Side-chain swaps in a minibinder against a bacterial Roadblock/LAMTOR2 domain-containing protein

Target sequence: MSKAHEVFLQELMRMPGIKSALLVNNRGEVLLSAGQFALNSQATVQMGVLLAQLSAVAEIEYNKVEEISMVFADGRITTFTNLDLMIETTYGTQEVFLILVSAPTANLPTMRMTVKVAADKLKKDRAVAGLRVSVSVLRRNLLTRDRLDATSWELLEAMNRA

Starting binder: MDIDKAEVKVRVRGRKGHKTISIKLDDVPIRLKKERIRDEDDEDSEEEVEVEVEVEEEGDDVHSEFSRALVFLLMKLAFIMKPVLDDL

Modelled complex:
Amino acid sequence: MSKAHEVFLQELMRMPGIKSALLVNNRGEVLLSAGQFALNSQATVQMGVLLAQLSAVAEIEYNKVEEISMVFADGRITTFTNLDLMIETTYGTQEVFLILVSAPTANLPTMRMTVKVAADKLKKDRAVAGLRVSVSVLRRNLLTRDRLDATSWELLEAMNRA
Amino acid sequence: MDIDKAEVKVRVRGRKGHKTISIKLDDVPIRLKKERIRDEDDEDSEEEVEVEVEVEEEGDDVHSEFSRALVFLLMKLAFIMKPVLDDL
């Protein structure tokens, strides 16, 4: 991870009410983190798999997941933002998601705007420029429902039984 | 603190612009499946998970099968985050 990614997370941590900020891939690897976040390795892997499955399901309809926001009843907010970045890992080139976890004092519109501005700056950094996920690249890999992995199909089947 | 209720929104970008899918997760206890040695106690042997789903469409359509898959995956994601939030 570059220094630009560190600066990016630290800028986000300055938002009022943000408790943690993480960059994760779709394998559940935490690439970089800031703040208070205690996600065990099993939960992190499950989260990464779910993000990959959400992306795959959306892509069947030629859609790209840009953001998932969760607003809990007590006012706490969790967001998952697709940064439109690919990053090299030991497992090859992978998508990167930003996760923000907040206290009840955070404001979702403010979080959304701040992330947009900071992410645009991150993407222009020379150390980051060069790997981006485009809709046309993702469309080459979609086309049928049989491109869902077995875990996605198992989850669909579980929902139908419930 | 009660974090079992959540409003979850997914913003996706498609060919005709973006779509937003909204769901509401009701106040339903969330737990992992446990092995039980004895489970004649109904209180411990089965757990019903109720999920109210409200789909807001912006654009033309939301295909029901794919929308249901997205909702299910979002519900699972929210359930994973609940213990993390409780630990903060």

All structures and binding effects here come from a computer model, and none has been measured.

Problem: What do the binder swaps I3H and L85Q do to the starting design?

Solution: Predicted affinity holds level, so the starting design remains the incumbent. Loop position 3 loses contact with target F72. On the helix, Q85 keeps leucine's contacts with target F72 and R76 and adds a hydrogen bond to T78.

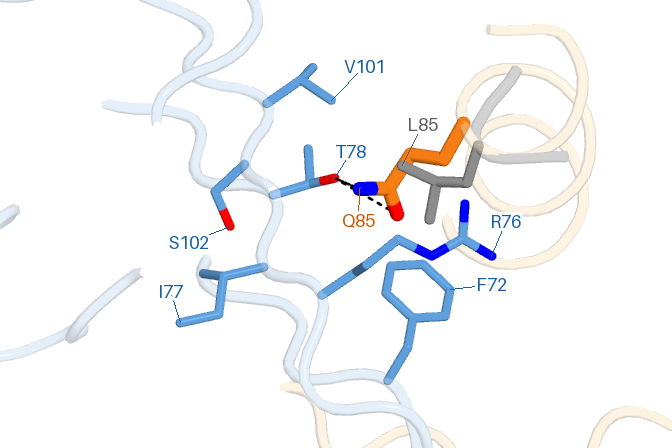
L85Q near target F72, R76 and T78, with the old side chain gray, the new one orange and target residues blue. Dashes in these pictures mark polar contacts in a single prediction; the discussion ignores those that don't recur across predictions.

Problem: How does a variant with K19E and L77I fare?

Solution: It is predicted to bind worse, and the model cannot place it reliably. In the incumbent, helix residue L77 nestles among target M47, L50, M70 and F80, while K19, on the second strand, only grazes target N63. Isoleucine's branching may fit that hydrophobic pocket poorly, but the charge reversal could also matter.

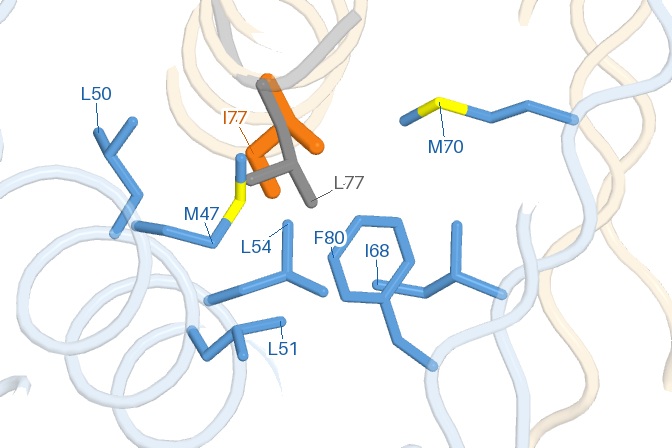
L77I with target M47, L50, M70 and F80.

Problem: What follows from L70M and A78E, both on the helix?

Solution: Predicted binding is about the same. The methionine reaches target L54 as well as V57, and the glutamate touches target F72 as well as M70. Meanwhile, binder K5 loses a backbone hydrogen bond to target A73.

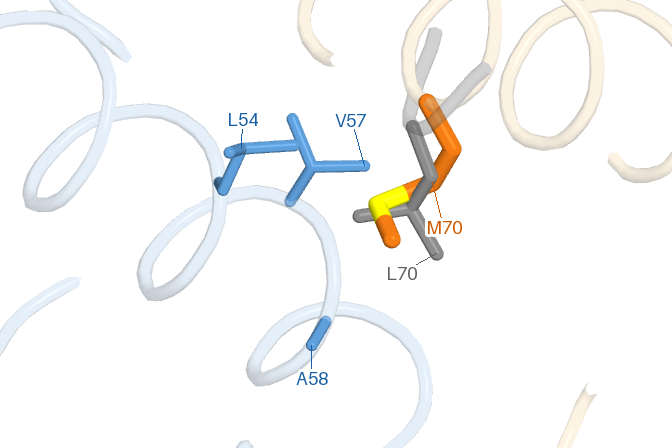
L70M with target L54, V57 and A58.

Problem: Do M1F and R11M change the prediction?

Solution: Hardly at all. Loop position 1 still rests on target D74. On the first strand, M11 removes a positive charge near target R112 and retains the hydrogen bonds to target E66 and E67, which need only its backbone.

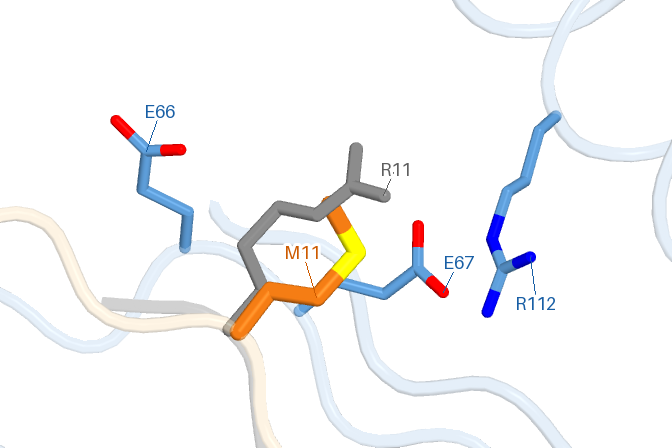
R11M with target E66, E67 and R112.

Problem: What happens with R11E and L73K?

Solution: The variant is about as likely to bind, by the model. E11 forms a salt bridge with target R112, and K73, on the helix, forms one with target D149. The pose also shifts, sliding the strand pairing by two residues, which may offset these attractions.

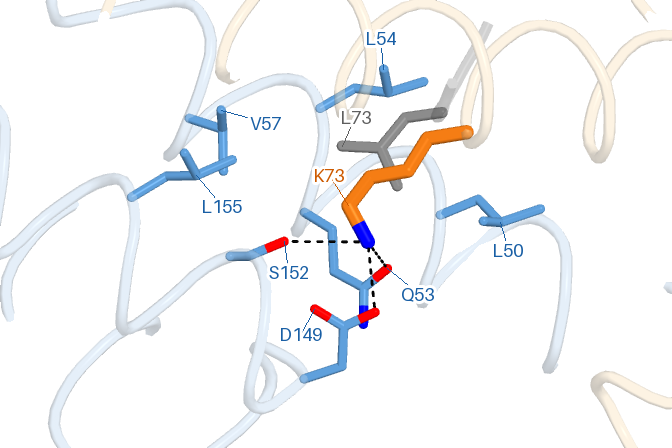
L73K with target Q53, L54, D149 and S152.

Problem: How do K19L and E65G affect the design?

Solution: Predicted affinity falls, and no dependable pose emerges. The old contacts do not explain this, since K19 only brushes target N63 and binder E65 has no steady partner. Glycine may destabilize the helix.

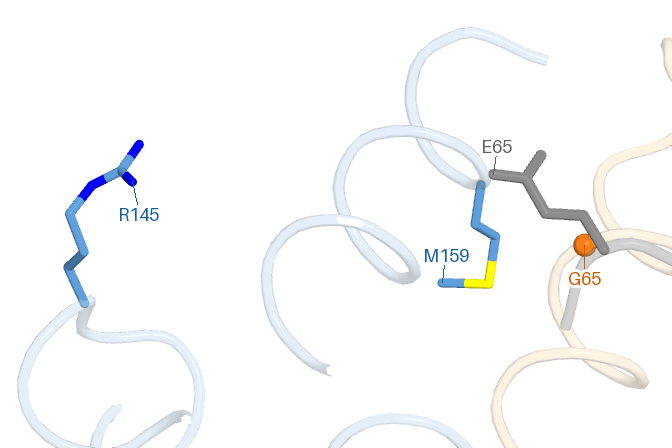
E65G with target R145 and M159.

Problem: What comes of E7Q and K9E on the first strand?

Solution: Predicted affinity rises, and this variant becomes the incumbent. Both positions keep their backbone bonds, to target V71 and S69 respectively, although binder K5 loses its own. E9 adds a salt bridge to target R112, a plausible source of the gain, though neither swap is tested alone.

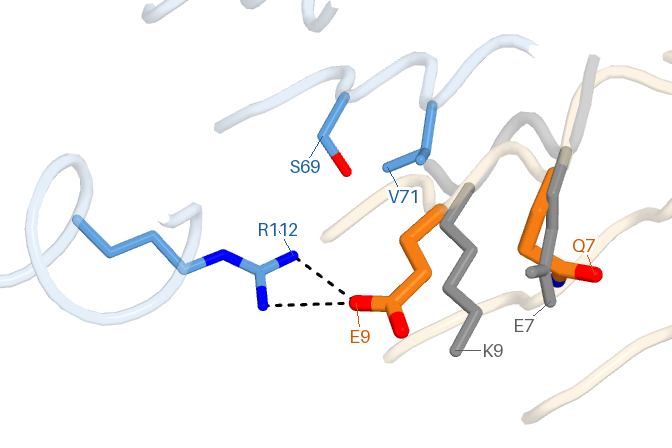
K9E and E7Q with target S69, V71 and R112.

Problem: How does a variant with Q7M and L73M compare?

Solution: It is predicted to bind about equally well. M7 preserves the backbone bond to target V71. M73 stays against target Q53 and L155 and trades L54 for L50, one hydrophobic contact for another.

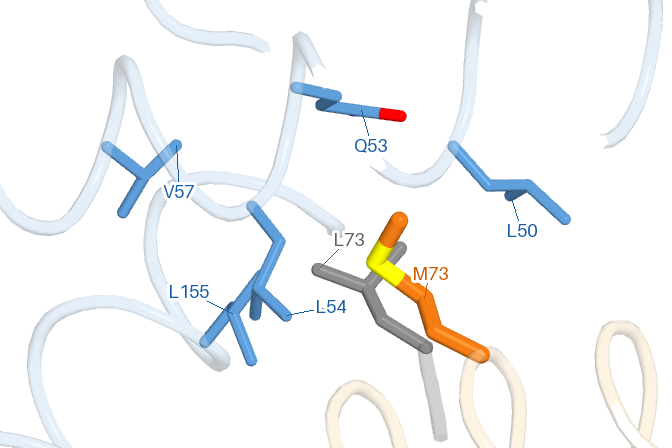
L73M with target L50, Q53, L54 and L155.

Problem: What is the effect of V8G and L73N?

Solution: By the model, binding becomes less likely. Glycine removes the strand side chain that lies against target M70, and binder L77 and A78 also lose touch with that methionine. N73 hydrogen-bonds to target S152 but gives up Q53 and L155. Thinner hydrophobic packing is a likely cause.

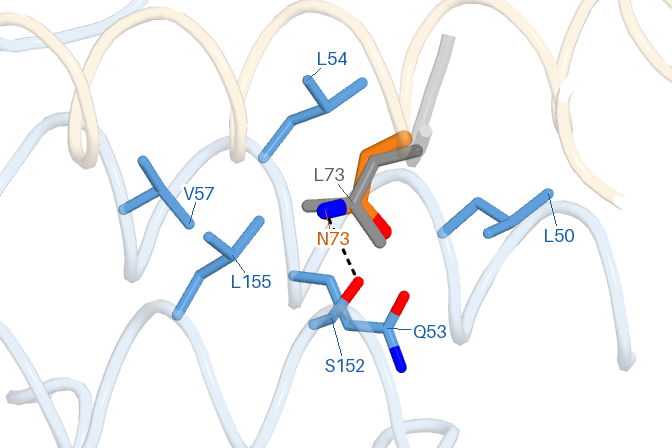
L73N with target Q53, L54, S152 and L155.

Problem: Where do R11Q and R15N leave the design?

Solution: It is predicted to bind worse. Q11 keeps the backbone bonds but loses arginine's packing and salt bridge with target E67, while the shorter N15, in a loop, scarcely reaches target Y62. Either loss could contribute.

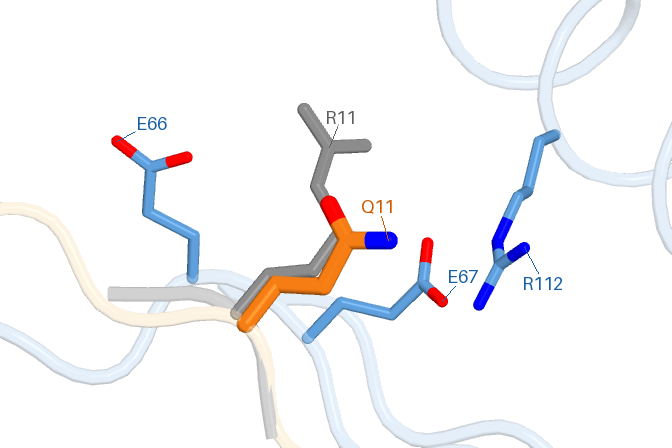
R11Q with target E66, E67 and R112.

Problem: What do the helix swaps L70F and V84I do?

Solution: The variant is more likely to bind, by the model, and takes over as incumbent. Where L70 merely skims target L54, phenylalanine lies against L54, V57 and V65, apparently filling that hydrophobic patch more fully. I84 keeps target L39 and exchanges F37 for A43, so it may share the credit.

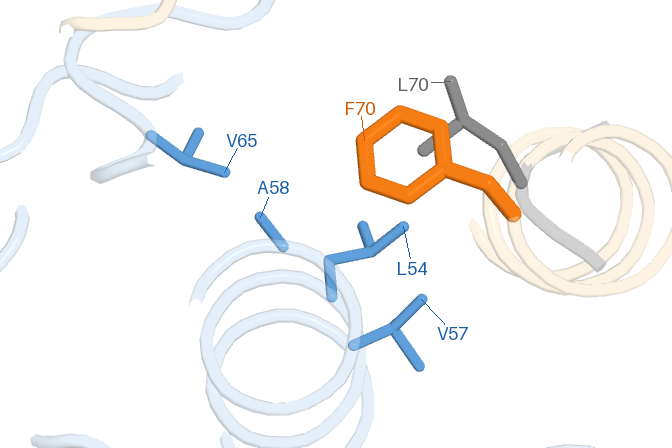
L70F with target L54, V57, A58 and V65.

Problem: How does the model judge K19R with L73K?

Solution: Predicted affinity is essentially unchanged. R19 makes no lasting contact. Lysine's long carbon chain preserves the packing against target Q53 and L54, and its charged tip bonds with target D149 and S152, without a net benefit for the pair.

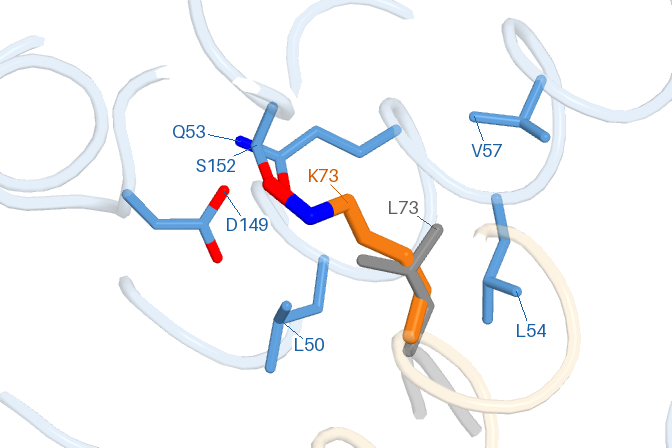
L73K with target Q53, L54, D149 and S152.

Problem: What results from A6G and L73P?

Solution: Predicted affinity drops. Loop position 6 lets go of target F72, P73 retains target L54 but loses Q53, and the strand pairing slips as the pose shifts. Proline probably distorts the helix, and glycine may loosen the loop.

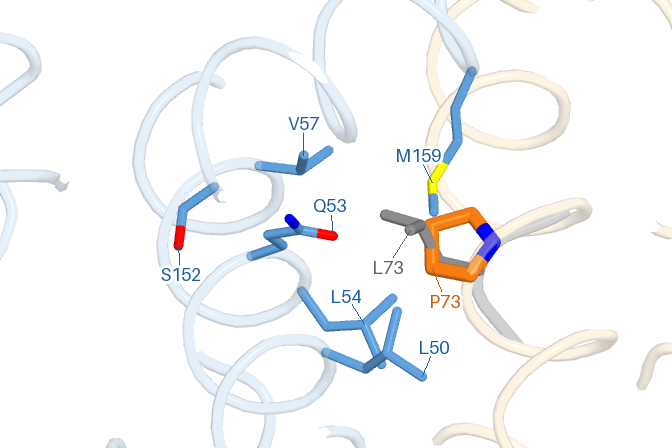
L73P with target L50, Q53, L54 and V57.

Problem: How does a variant carrying R15F and L77K do?

Solution: It is far less likely to bind, by the model, which finds no convincing placement for it. Lysine would bury a charge where leucine sits among target M47, L50, M70 and F80. That is the likelier cause, although replacing R15 beside target Y62 may contribute.

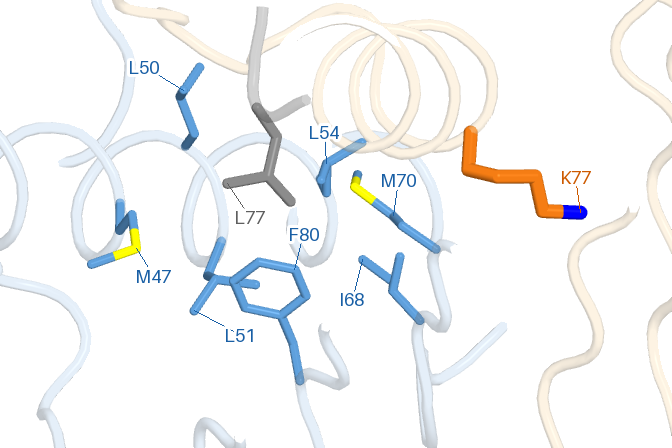
L77K laid onto the earlier design's pose, with target M47, L50, M70 and F80.

Problem: What happens with A6T and F66V?

Solution: The variant is predicted to bind better and becomes the incumbent. T6 stays on target F72. On the helix, the smaller V66 keeps target E61 and touches I60 in place of V57. Farther along, binder K82 and L85 gain contacts with target F72 and V101 respectively, so the helix may be seated better.

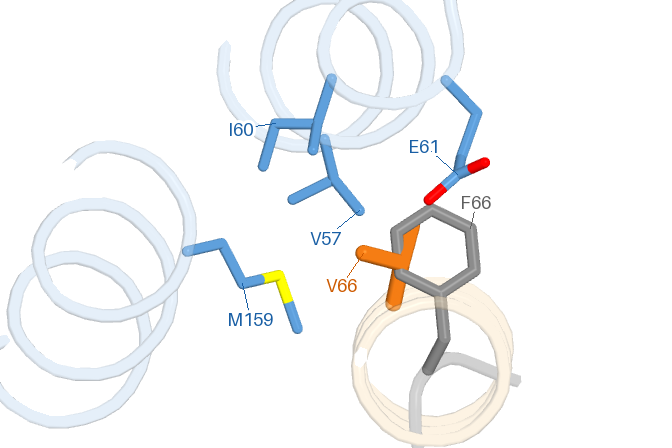
F66V with target V57, I60 and E61.

Problem: What is the outcome of R13S with K19R?

Solution: Predicted affinity falls sharply. Strand position 13 loses its backbone bond to target K64 and its salt bridge to target E66, and R19 pairs with that stretch of backbone instead. Since K19R is tolerated alongside L73K, losing R13 is the stronger suspect.

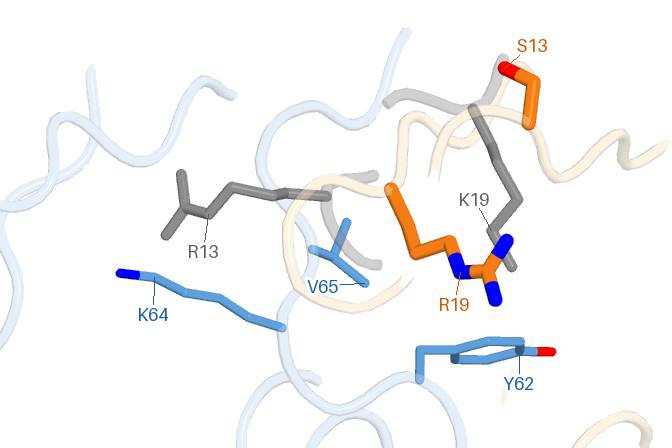
R13S and K19R, with the old binder laid onto the new pose, beside target Y62, K64 and V65.

Problem: How do R11N and L73F play out?

Solution: The variant is predicted to bind far worse. N11 pairs with target S69 instead of E66 and E67, reflecting a two-residue slide of the strand, and binder T6 leaves target F72. F73 adds target L50 to leucine's contacts. The similar slide with R11E and L73K is tolerated, perhaps because it brings salt bridges that these side chains cannot make.

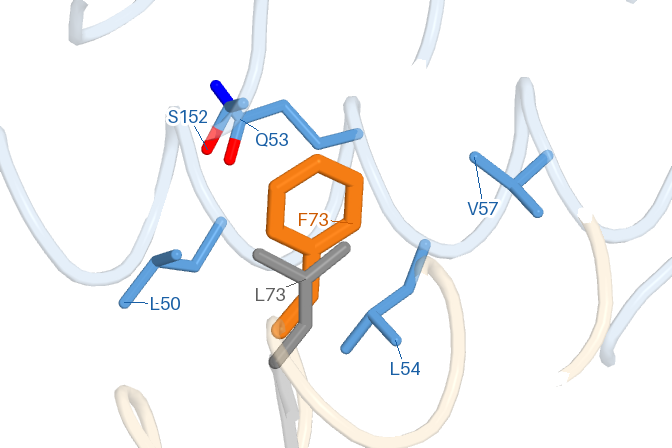
L73F with target L50, Q53, L54 and V57.

The best design overall carries A6T, E7Q, K9E, F66V, L70F and V84I, and is predicted to bind far better than the start.

Final binder: MDIDKTQVEVRVRGRKGHKTISIKLDDVPIRLKKERIRDEDDEDSEEEVEVEVEVEEEGDDVHSEVSRAFVFLLMKLAFIMKPILDDL

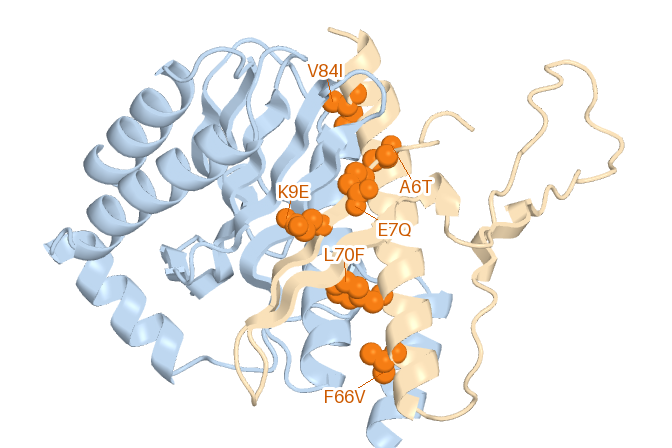
The final complex, with the target pale blue, the binder pale orange and side chains that differ from the start as orange spheres.

The predictions favor a binder that pairs a strand with target K64 through V71 and lays a helix across the neighboring hydrophobic surface. Because every variant carries two swaps, preferences at single positions remain inferences. Along the binder's strand, they point to valines at 8, 10 and 12, glutamate at 9 facing target R112, and arginines at 11 and 13 beside target E67 and E66.

On the binder's helix, the model favors valine at 66, phenylalanine at 70, leucine at 77 and isoleucine at 84, supported by hydrophobic L74, I80, M81 and L85. Position 73 accepts leucine, methionine or lysine. The predictions argue against a charge or altered branching at 77, shortening the arginines at 13 and 15, asparagine or phenylalanine at 73, and introducing glycine or proline into the strand or helix.